The starting design is a 75-residue minibinder that lays its first helix across the helical surface of a dihydroneopterin aldolase/epimerase domain-containing protein from Pseudomonadota.

Target: MNKTNIIKIFEHKKKIKSKEIIFVKNYTCKAIIGYHAFEKVKPQKLRFNVEVLSKKKKVIDGNLNSVINYEEIINKINFFLKKKYNFLESFANDLINEIFLNQNILNIKIKIEKLNIIKNTESVGIEFTKTRNDYEKL

Starting design: QARAEAFARRGFASDRFQKLYIRLLRLINQKRERLQQSGGPSKAQIRHFRSLQRQFRQVDDEESALRIMRELEAL

Predicted structure:
């Protein structure tokens, strides 16, 4: 690789300095999720915290397609919750794979908590982190 | 505007389409993982797979979903 190509590579990476984090903080809802029989008949209180790192797009005021929409993240959560997963991990895998279909998404961090389900705990749950590189290992 | 609201509309689609959508999403992920394990896919395979991913993002009917599923299975 000659010096001109190396410089162009650095300039390209330097031009992708602007990134944004779209987040959903403490989205609380009730859903049927869990392995145990008692979990399958009674909705549980869940709390979601999502951070999505994205390439910054040119914003066009009034055009929803020019911004990353945090309502879309909530809509995706609610869509997969209807499936009534046995494990939080299975839910998270489907949700994360769906979000990564958008090529602008670079990283996702999602924390999912079951509230007040284990004695002497406020919550139990998982936190999942996945990068674009982990998703695109081709 | 329609793209930004596309996923919300899937929440109001038939139960059959929603199940098919999730099945297709999982197939896409399985194929991505299998391509990674095969000692490196060809550039043509990568382009075809990514094209199917883009088509999947736009899917809003059962016929299109089933066509994409068949193409992924053949890949």
């Amino acid at each position: 690789m000659n010096k001109t190509n190396i410089i162009k590579i650095f300039e390209h990476k330097k031009k992708i300095k602007s990134k944004e984090i779209i987040f959903v903080k403490n989205y609380t809802c009730k859903a049927i999720i869990g392995y145990h029989a008692f979990e399958k008949v009674k909705p549980q209180k869940l709390r979601f915290n999502v951070e999505v790192l994205s390439k910054k797009k040119k914003v066009i005021d009034g055009n929803l397609n020019s911004v990353i929409n945090y309502e879309e993240i909530i809509n995706k959560i609610n869509f997969f919750l209807k499936k009534k997963y046995n494990f939080l991990e299975s839910f998270a895998n489907d949700l994360i794979n769906e979000i990564f279909l958008n090529q602008n998404i670079l990283n996702i961090k999602i924390k999912i908590e079951k509230l007040n389900i284990i004695k002497n705990t406020e919550s139990v749950g998982i936190e999942f982190t996945k990068t674009r590189n982990d998703y695109e290992k081709l | 505007q329609a793209r930004a609201e596309a996923f919300a509309r899937r929440g109001f689609a038939s139960d059959r389409f929603q199940k098919l959508y999730i099945r297709l999403l999982r197939l896409i992920n399985q194929k991505r993982e299998r391509l990674q394990q095969s000692g490196g896919p060809s550039k043509a395979q990568i382009r075809h797979f990514r094209s199917l991913q883009r088509q999947f993002r736009q899917v809003d009917d059962e016929e299109s979903a089933l066509r994409i599923m068949r193409e992924l299975e053949a890949l």

The binder's first helix runs from target Phe79 and Phe80, past Asp94 and Glu98, to the tail around Tyr135. Its opening loop lies near target Asn75, and its second helix reaches Leu101 and Glu136. Below, residues numbered above 70 are the target's, and the rest are the binder's. All structures and binding changes here are computational predictions, not observations.

## Candidate 1

Problem: How do p.Ala4Arg, p.Phe7His, p.Leu25Met and p.Arg32Tyr affect the starting design?

Solution: The predicted effect is strongly negative. Leu25 normally nestles among target Phe80, Asp94, Asn97, Glu98 and Leu101, while Arg32 hydrogen-bonds to the Tyr135 backbone. The candidate has no reliable pose, so its new contacts are unknown.

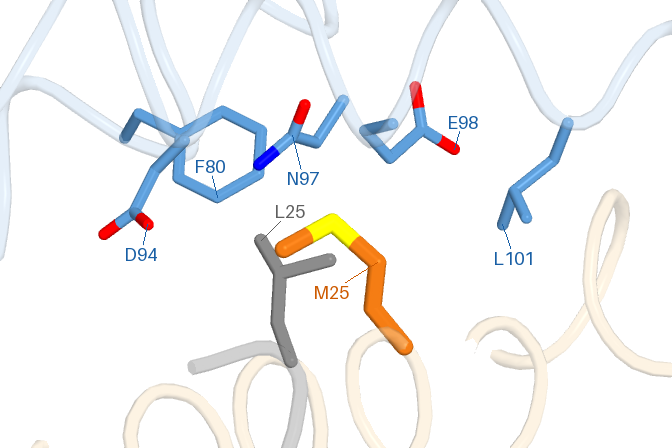
The p.Leu25Met replacement beside target Phe80, Glu98 and Leu101, with the old side chain gray, the new one orange and target residues blue. Only one of the repeated predictions is pictured each time, with dashes for its possible hydrogen bonds; the text goes by what most predictions agree on, which may be fewer bonds.

## Candidate 2

Problem: What follows from p.Ile22Thr and p.Phe49Thr?

Solution: Predicted binding weakens greatly, and no dependable pose emerges. Ile22 rests against target Phe79, Phe80 and Lys83, whereas Phe49 has no lasting contact. Smaller, polar threonine may cover the aromatic patch poorly, though losing Phe49 could also matter.

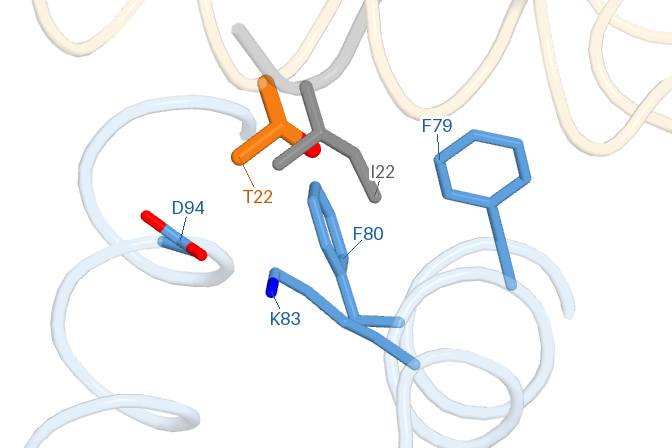
The p.Ile22Thr replacement, overlaid on the earlier pose, near target Phe79, Phe80 and Lys83.

## Candidate 3

Problem: What about p.Phe7Trp, p.Arg32Gln, p.Leu35Gln and p.Phe49Tyr?

Solution: These are predicted to weaken binding sharply, leaving the pose uncertain. Of the original residues, only Phe7 and Arg32 steadily touch the target. Tryptophan might crowd the surface near Phe79, and glutamine might fall short of Tyr135.

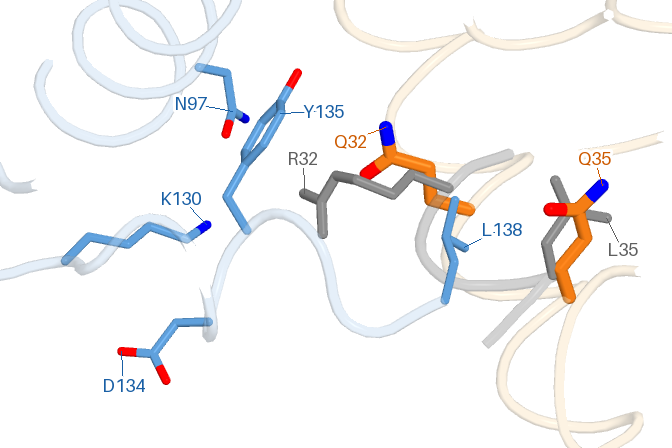
The p.Arg32Gln and p.Leu35Gln replacements, overlaid on the earlier pose, near target Asn97 and Tyr135.

## Candidate 4

Problem: How does the binder respond to p.Ala4Tyr, p.Tyr21Lys, p.Ile22Asp and p.Asn29Gln?

Solution: The predicted effect is very negative, with no trustworthy pose. Tyr21 and Ile22 both cover target Phe79, and Tyr21 hydrogen-bonds to Glu98. Placing charges against that phenyl ring is plausibly costly.

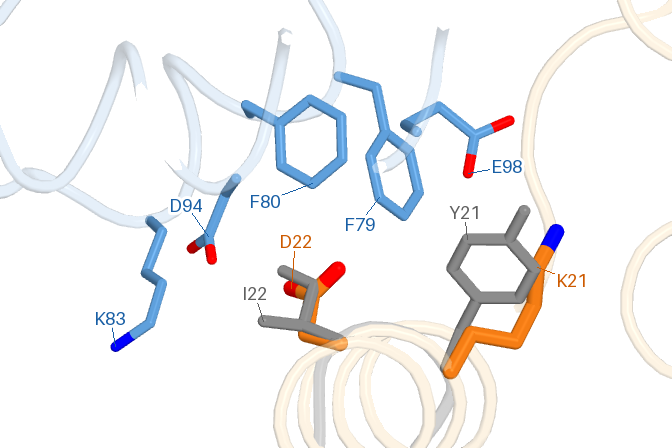
The p.Ile22Asp and p.Tyr21Lys replacements, overlaid on the earlier pose, near target Phe79 and Glu98.

## Candidate 5

Problem: Where do p.Gln18His, p.Leu25Phe, p.Arg32Leu and p.Gln53Leu lead?

Solution: Predicted binding falls steeply, and the binder cannot be placed reliably. Phenylalanine adds bulk at the enclosed position 25, and leucine cannot make Arg32's side-chain hydrogen bond to target Tyr135. Either could contribute.

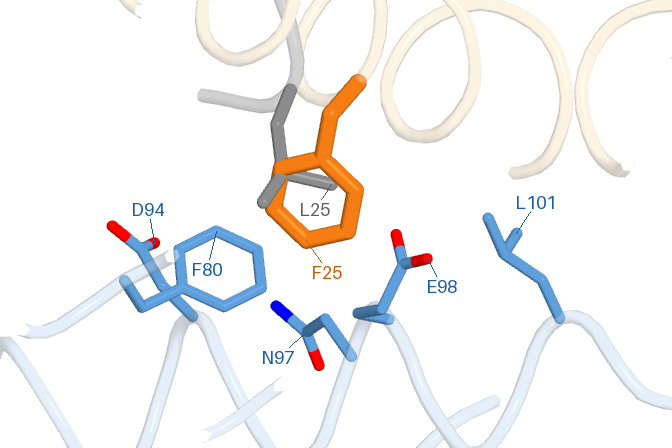
The p.Leu25Phe replacement among target Phe80, Asp94, Asn97, Glu98 and Leu101.

## Candidate 6

Problem: What happens with p.Leu25His and p.Arg26Gly?

Solution: The pair is predicted to strengthen binding greatly, and this becomes the working design. His25 retains leucine's contact with target Phe80 and Asp94, gives up Asn97 and Leu101, and hydrogen-bonds to Glu98. A polar ring seems suited to this partly aromatic, partly acidic site.

Gly26 loses arginine's salt bridge to Asp94 but also its likely repulsion from Lys83. The pose shifts: Phe12 meets target Phe79, Arg32 bonds to Asn97, and Gly11 releases Lys82. The two replacements' contributions cannot be separated.

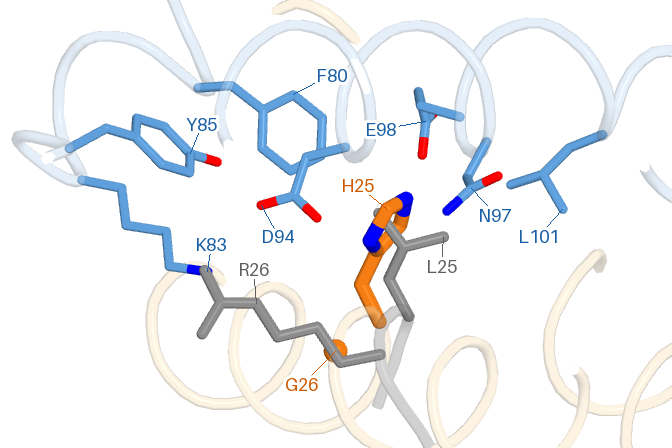
The p.Leu25His and p.Arg26Gly replacements near target Phe80, Lys83, Asp94 and Glu98.

## Candidate 7

Problem: How does the working design fare with p.Arg3Gln and p.Arg32Met?

Solution: The predicted effect is heavily negative. Gln3 gains a contact with target Leu101, and Met32 still leans on Tyr135, but arginine's hydrogen bonds to Asn97 and the Tyr135 backbone disappear. Position 32 seems to need hydrogen-bond donors as well as length.

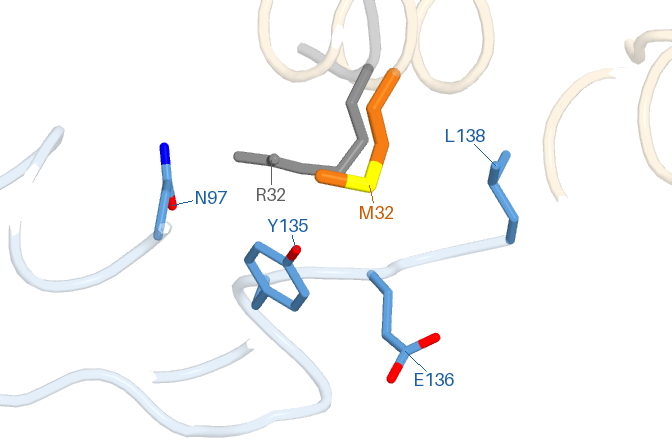
The p.Arg32Met replacement beside target Asn97 and Tyr135.

## Candidate 8

Problem: What comes of p.Ala2Gly, p.Ala8Tyr, p.Gly26Asp and p.Gln36Arg?

Solution: The predicted effect is positive, and all four enter the working design. Position 2 stays clear of the target. Unlike alanine, Tyr8 lies against target Asn75 and hydrogen-bonds to its backbone. Asp26 forms a salt bridge with Lys83, although it sits near the like-charged Asp94.

Arg36 preserves glutamine's bonds to the backbone of Asp134, Tyr135 and Lys137, and its longer chain also touches Leu138. Any of these additions may explain the gain.

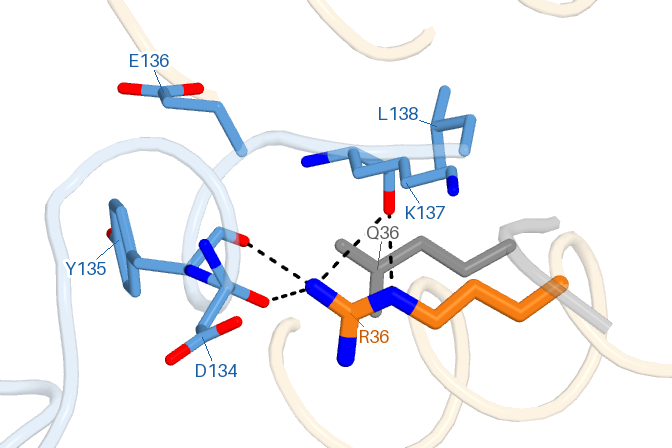
The p.Gln36Arg replacement along the target's tail, from Asp134 to Leu138.

## Candidate 9

Problem: What do p.Gln18His and p.Asn29His do?

Solution: They are predicted to weaken binding. His18 extends glutamine's contact with target Phe79 to its backbone and to Lys82 and Lys83, while His29 only grazes Asn97. The pose shifts, breaking the His25 bond to Glu98 and the Arg36 bond to Tyr135, which may outweigh the gains.

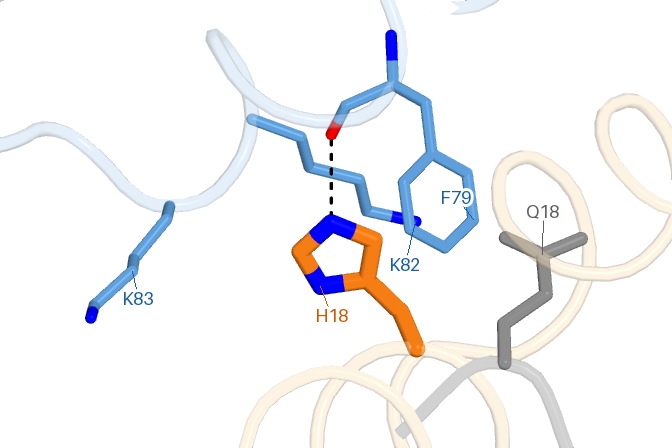
The p.Gln18His replacement beside target Phe79, Lys82 and Lys83.

## Candidate 10

Problem: What results from p.Ile22Thr, p.His25Phe, p.Asp26Arg and p.Arg47Glu?

Solution: Predicted binding is much weaker. Thr22 hydrogen-bonds to target Lys83 but leaves Phe79, as do Gln18 and Tyr21. Phe25 fills histidine's site without bonding to Glu98. Arg26 exchanges Lys83 for Asp94 and Tyr85, and position 47 remains out of contact. The new polar links apparently cannot repay these losses.

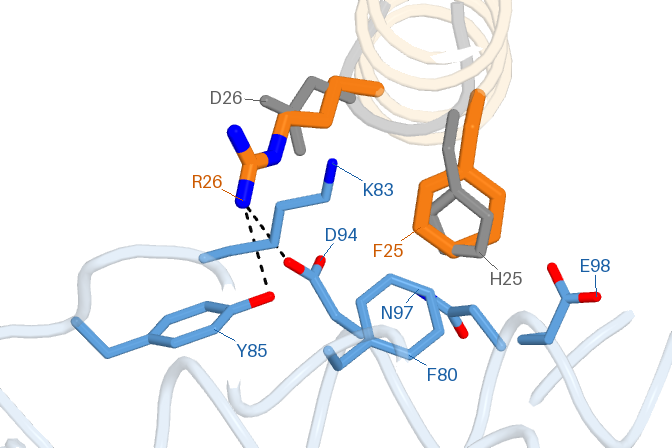
The p.His25Phe and p.Asp26Arg replacements near target Lys83, Tyr85, Asp94 and Glu98.

## Candidate 11

Problem: How do p.Tyr8Trp, p.Gln18Thr, p.His25Pro and p.Arg36Ile play out?

Solution: The predicted effect is severely negative, and the pose is unresolved. Proline may distort the first helix where His25 meets target Glu98, and isoleucine lacks the donors with which Arg36 holds the target's tail.

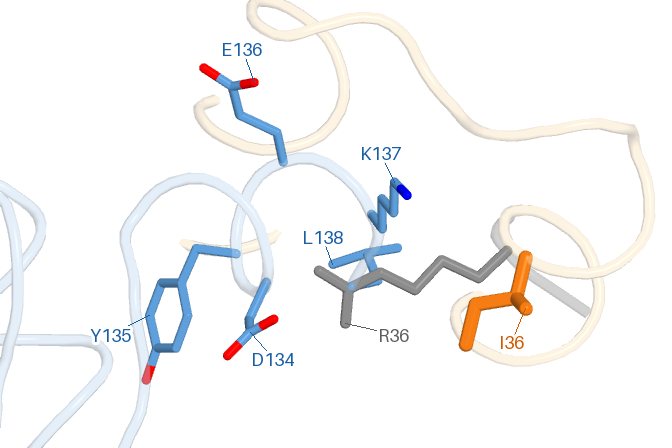
The p.Arg36Ile replacement near target Asp134, Tyr135 and Lys137.

## Candidate 12

Problem: What if p.Gln18His is paired with p.Gln53His?

Solution: The predicted effect is negative. His18 again reaches target Lys82 and Lys83, and His53 hydrogen-bonds to Tyr135, which glutamine only brushes. As in candidate 9, the pose moves and His25 loses Glu98, suggesting that His18 draws the helix out of position.

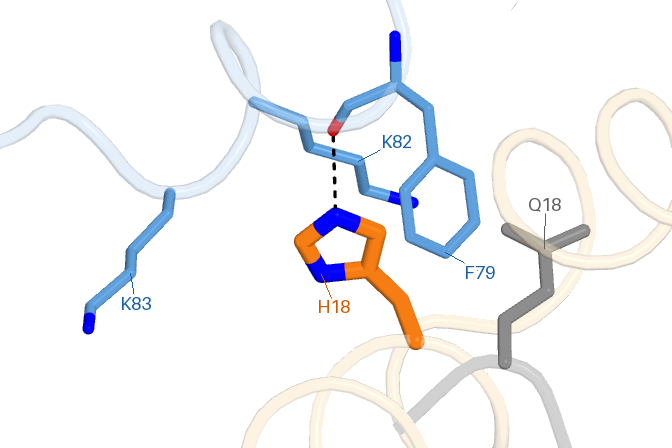
The p.Gln18His replacement with target Phe79, Lys82 and Lys83.

## Candidate 13

Problem: What is the effect of p.Asp26Phe and p.Arg36Gln?

Solution: Predicted binding drops markedly, with no convincing pose. Glutamine at 36 bonds well to the target's tail in candidate 6, so suspicion falls more on Phe26, which replaces the Lys83 salt bridge with a bulky ring between charged target residues.

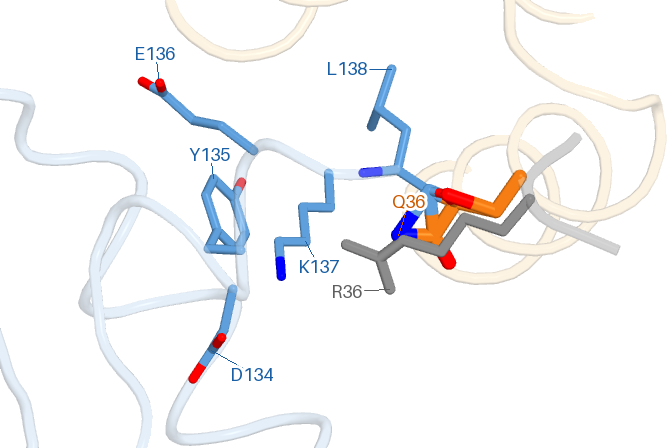
The p.Arg36Gln replacement beside target Asp134, Tyr135, Lys137 and Leu138.

## Candidate 14

Problem: What changes with p.Phe7Leu, p.Phe12Glu, p.Asn29His and p.Arg50Lys?

Solution: These are predicted to weaken binding substantially. Leu7 touches target Phe79 where Phe7 touched Glu72, and His29 adds Tyr135. However, Glu12 abandons Phe79, and Lys50 loses arginine's salt bridge and backbone bond to Glu136, along with its Leu138 contact. Losses at both ends of the interface probably dominate.

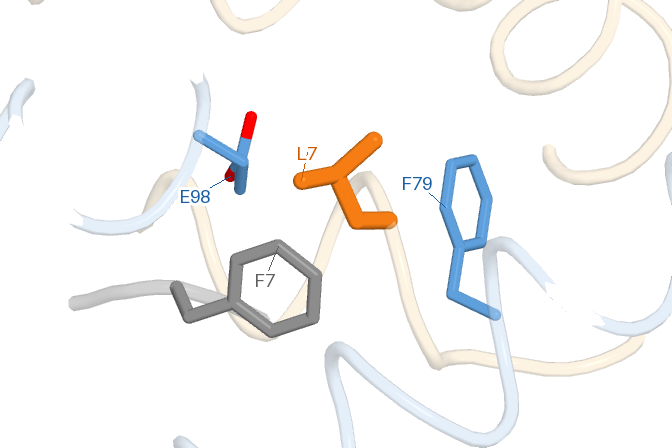
The p.Phe7Leu replacement, with the old binder overlaid on the new pose, near target Phe79 and Glu98.

## Candidate 15

Problem: How about p.Ile22Leu, p.Asp26Asn, p.Arg32Val and p.Arg36Pro?

Solution: The predicted effect is strongly negative, and no pose is credible. Leucine reshapes the side chain facing target Phe79, and asparagine removes the charge facing Lys83. Neither valine nor proline can reproduce the arginines' bonds to the tail, a likely further cost.

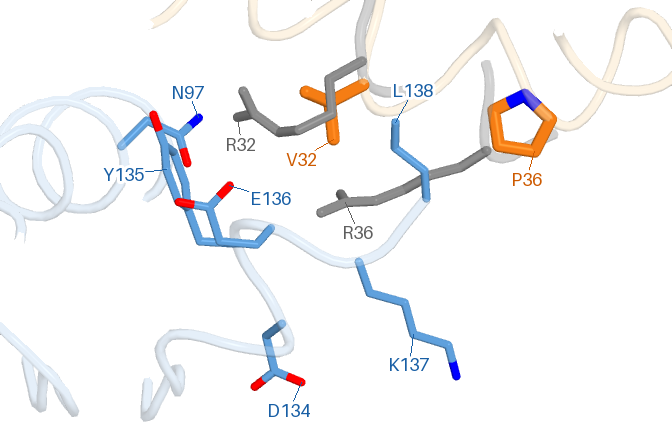
The p.Arg36Pro and p.Arg32Val replacements, overlaid on the earlier pose, near target Asp134 through Leu138.

## Candidate 16

Problem: What do p.Tyr8Phe, p.Arg32Tyr, p.Arg36Lys and p.Arg57Lys bring?

Solution: Binding is predicted to be far weaker, with the pose in doubt. Phe8 lacks the hydroxyl available to bond with target Asn75, and Lys57 shortens a side chain that meets Leu101 and Gln103. Tyrosine and lysine may also be poor substitutes for arginine's branched, hydrogen-bonding tip at the tail.

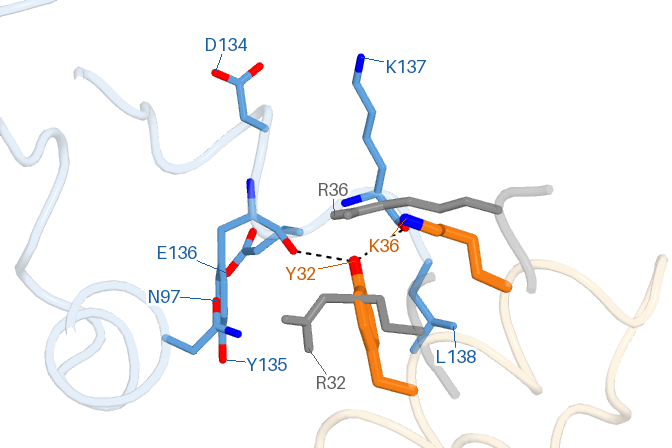
The p.Arg32Tyr and p.Arg36Lys replacements near target Asp134, Tyr135 and Lys137.

## Candidate 17

Problem: What happens when p.Asn29His accompanies p.Gln53His?

Solution: The combination is predicted to weaken binding. His29 keeps asparagine's contact with target Asn97, and both histidines touch and hydrogen-bond to Tyr135. Meanwhile Arg50 loses Glu136 and Leu138, apparently a poor exchange.

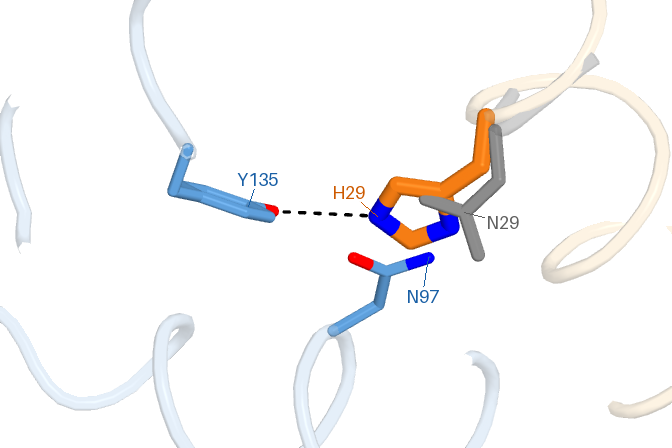
The p.Asn29His replacement beside target Asn97 and Tyr135.

## Candidate 18

Problem: How do p.Ile22Val and p.Asn29His compare with the working design?

Solution: The predicted effect is large and negative. Val22 still touches target Phe79 and Lys83, and His29 still touches Asn97. Arg32 loses its bond to the Tyr135 backbone, but the contacts do not fully explain so large a drop.

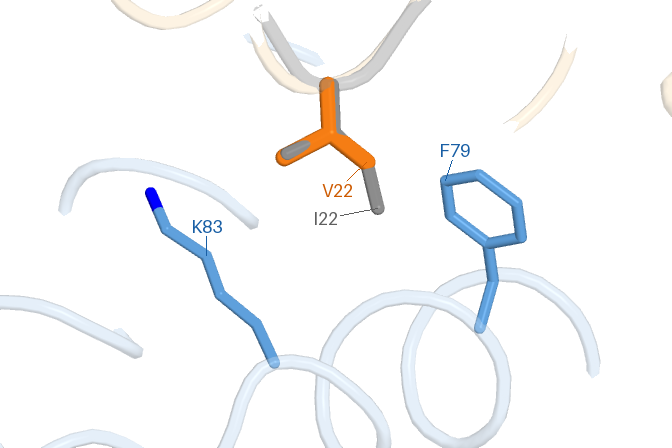
The p.Ile22Val replacement beside target Phe79 and Lys83.

## The resulting design

Candidate 8 is the best overall, with a confidently modelled interface and much stronger predicted binding than the start. It carries p.Ala2Gly, p.Ala8Tyr, p.Leu25His, p.Arg26Asp and p.Gln36Arg.

Final design: QGRAEAFYRRGFASDRFQKLYIRLHDLINQKRERLRQSGGPSKAQIRHFRSLQRQFRQVDDEESALRIMRELEAL

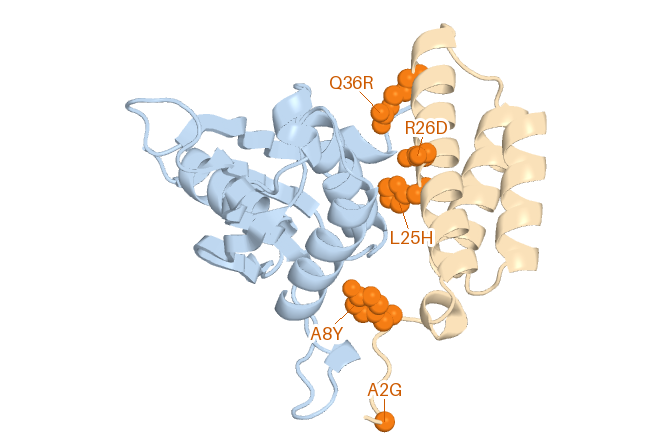
The whole final complex, with the target pale blue, the binder pale orange and side chains that differ from the start as orange spheres.

## What the target wants

The predictions favor nonpolar cover for target Phe79 from binder Phe12, Tyr21 and Ile22, with Tyr8 bonding to Asn75 nearby. In the middle, they favor a polar ring, His25, that touches Phe80 and bonds to Glu98. Position 26 does well as glycine or as an aspartate facing Lys83.

At the target's tail, they favor long hydrogen-bond donors: Arg32 and Arg36 for the backbone, and Arg50 for Glu136. Binder Phe56 and Arg57 cover Leu101.

The predictions disfavor replacing Ile22 or Arg32, putting proline in the first helix, and adding histidine at 18, 29 or 53, where new contacts tend to come at the expense of existing ones. Because every replacement is tested alongside others, these preferences remain inferences.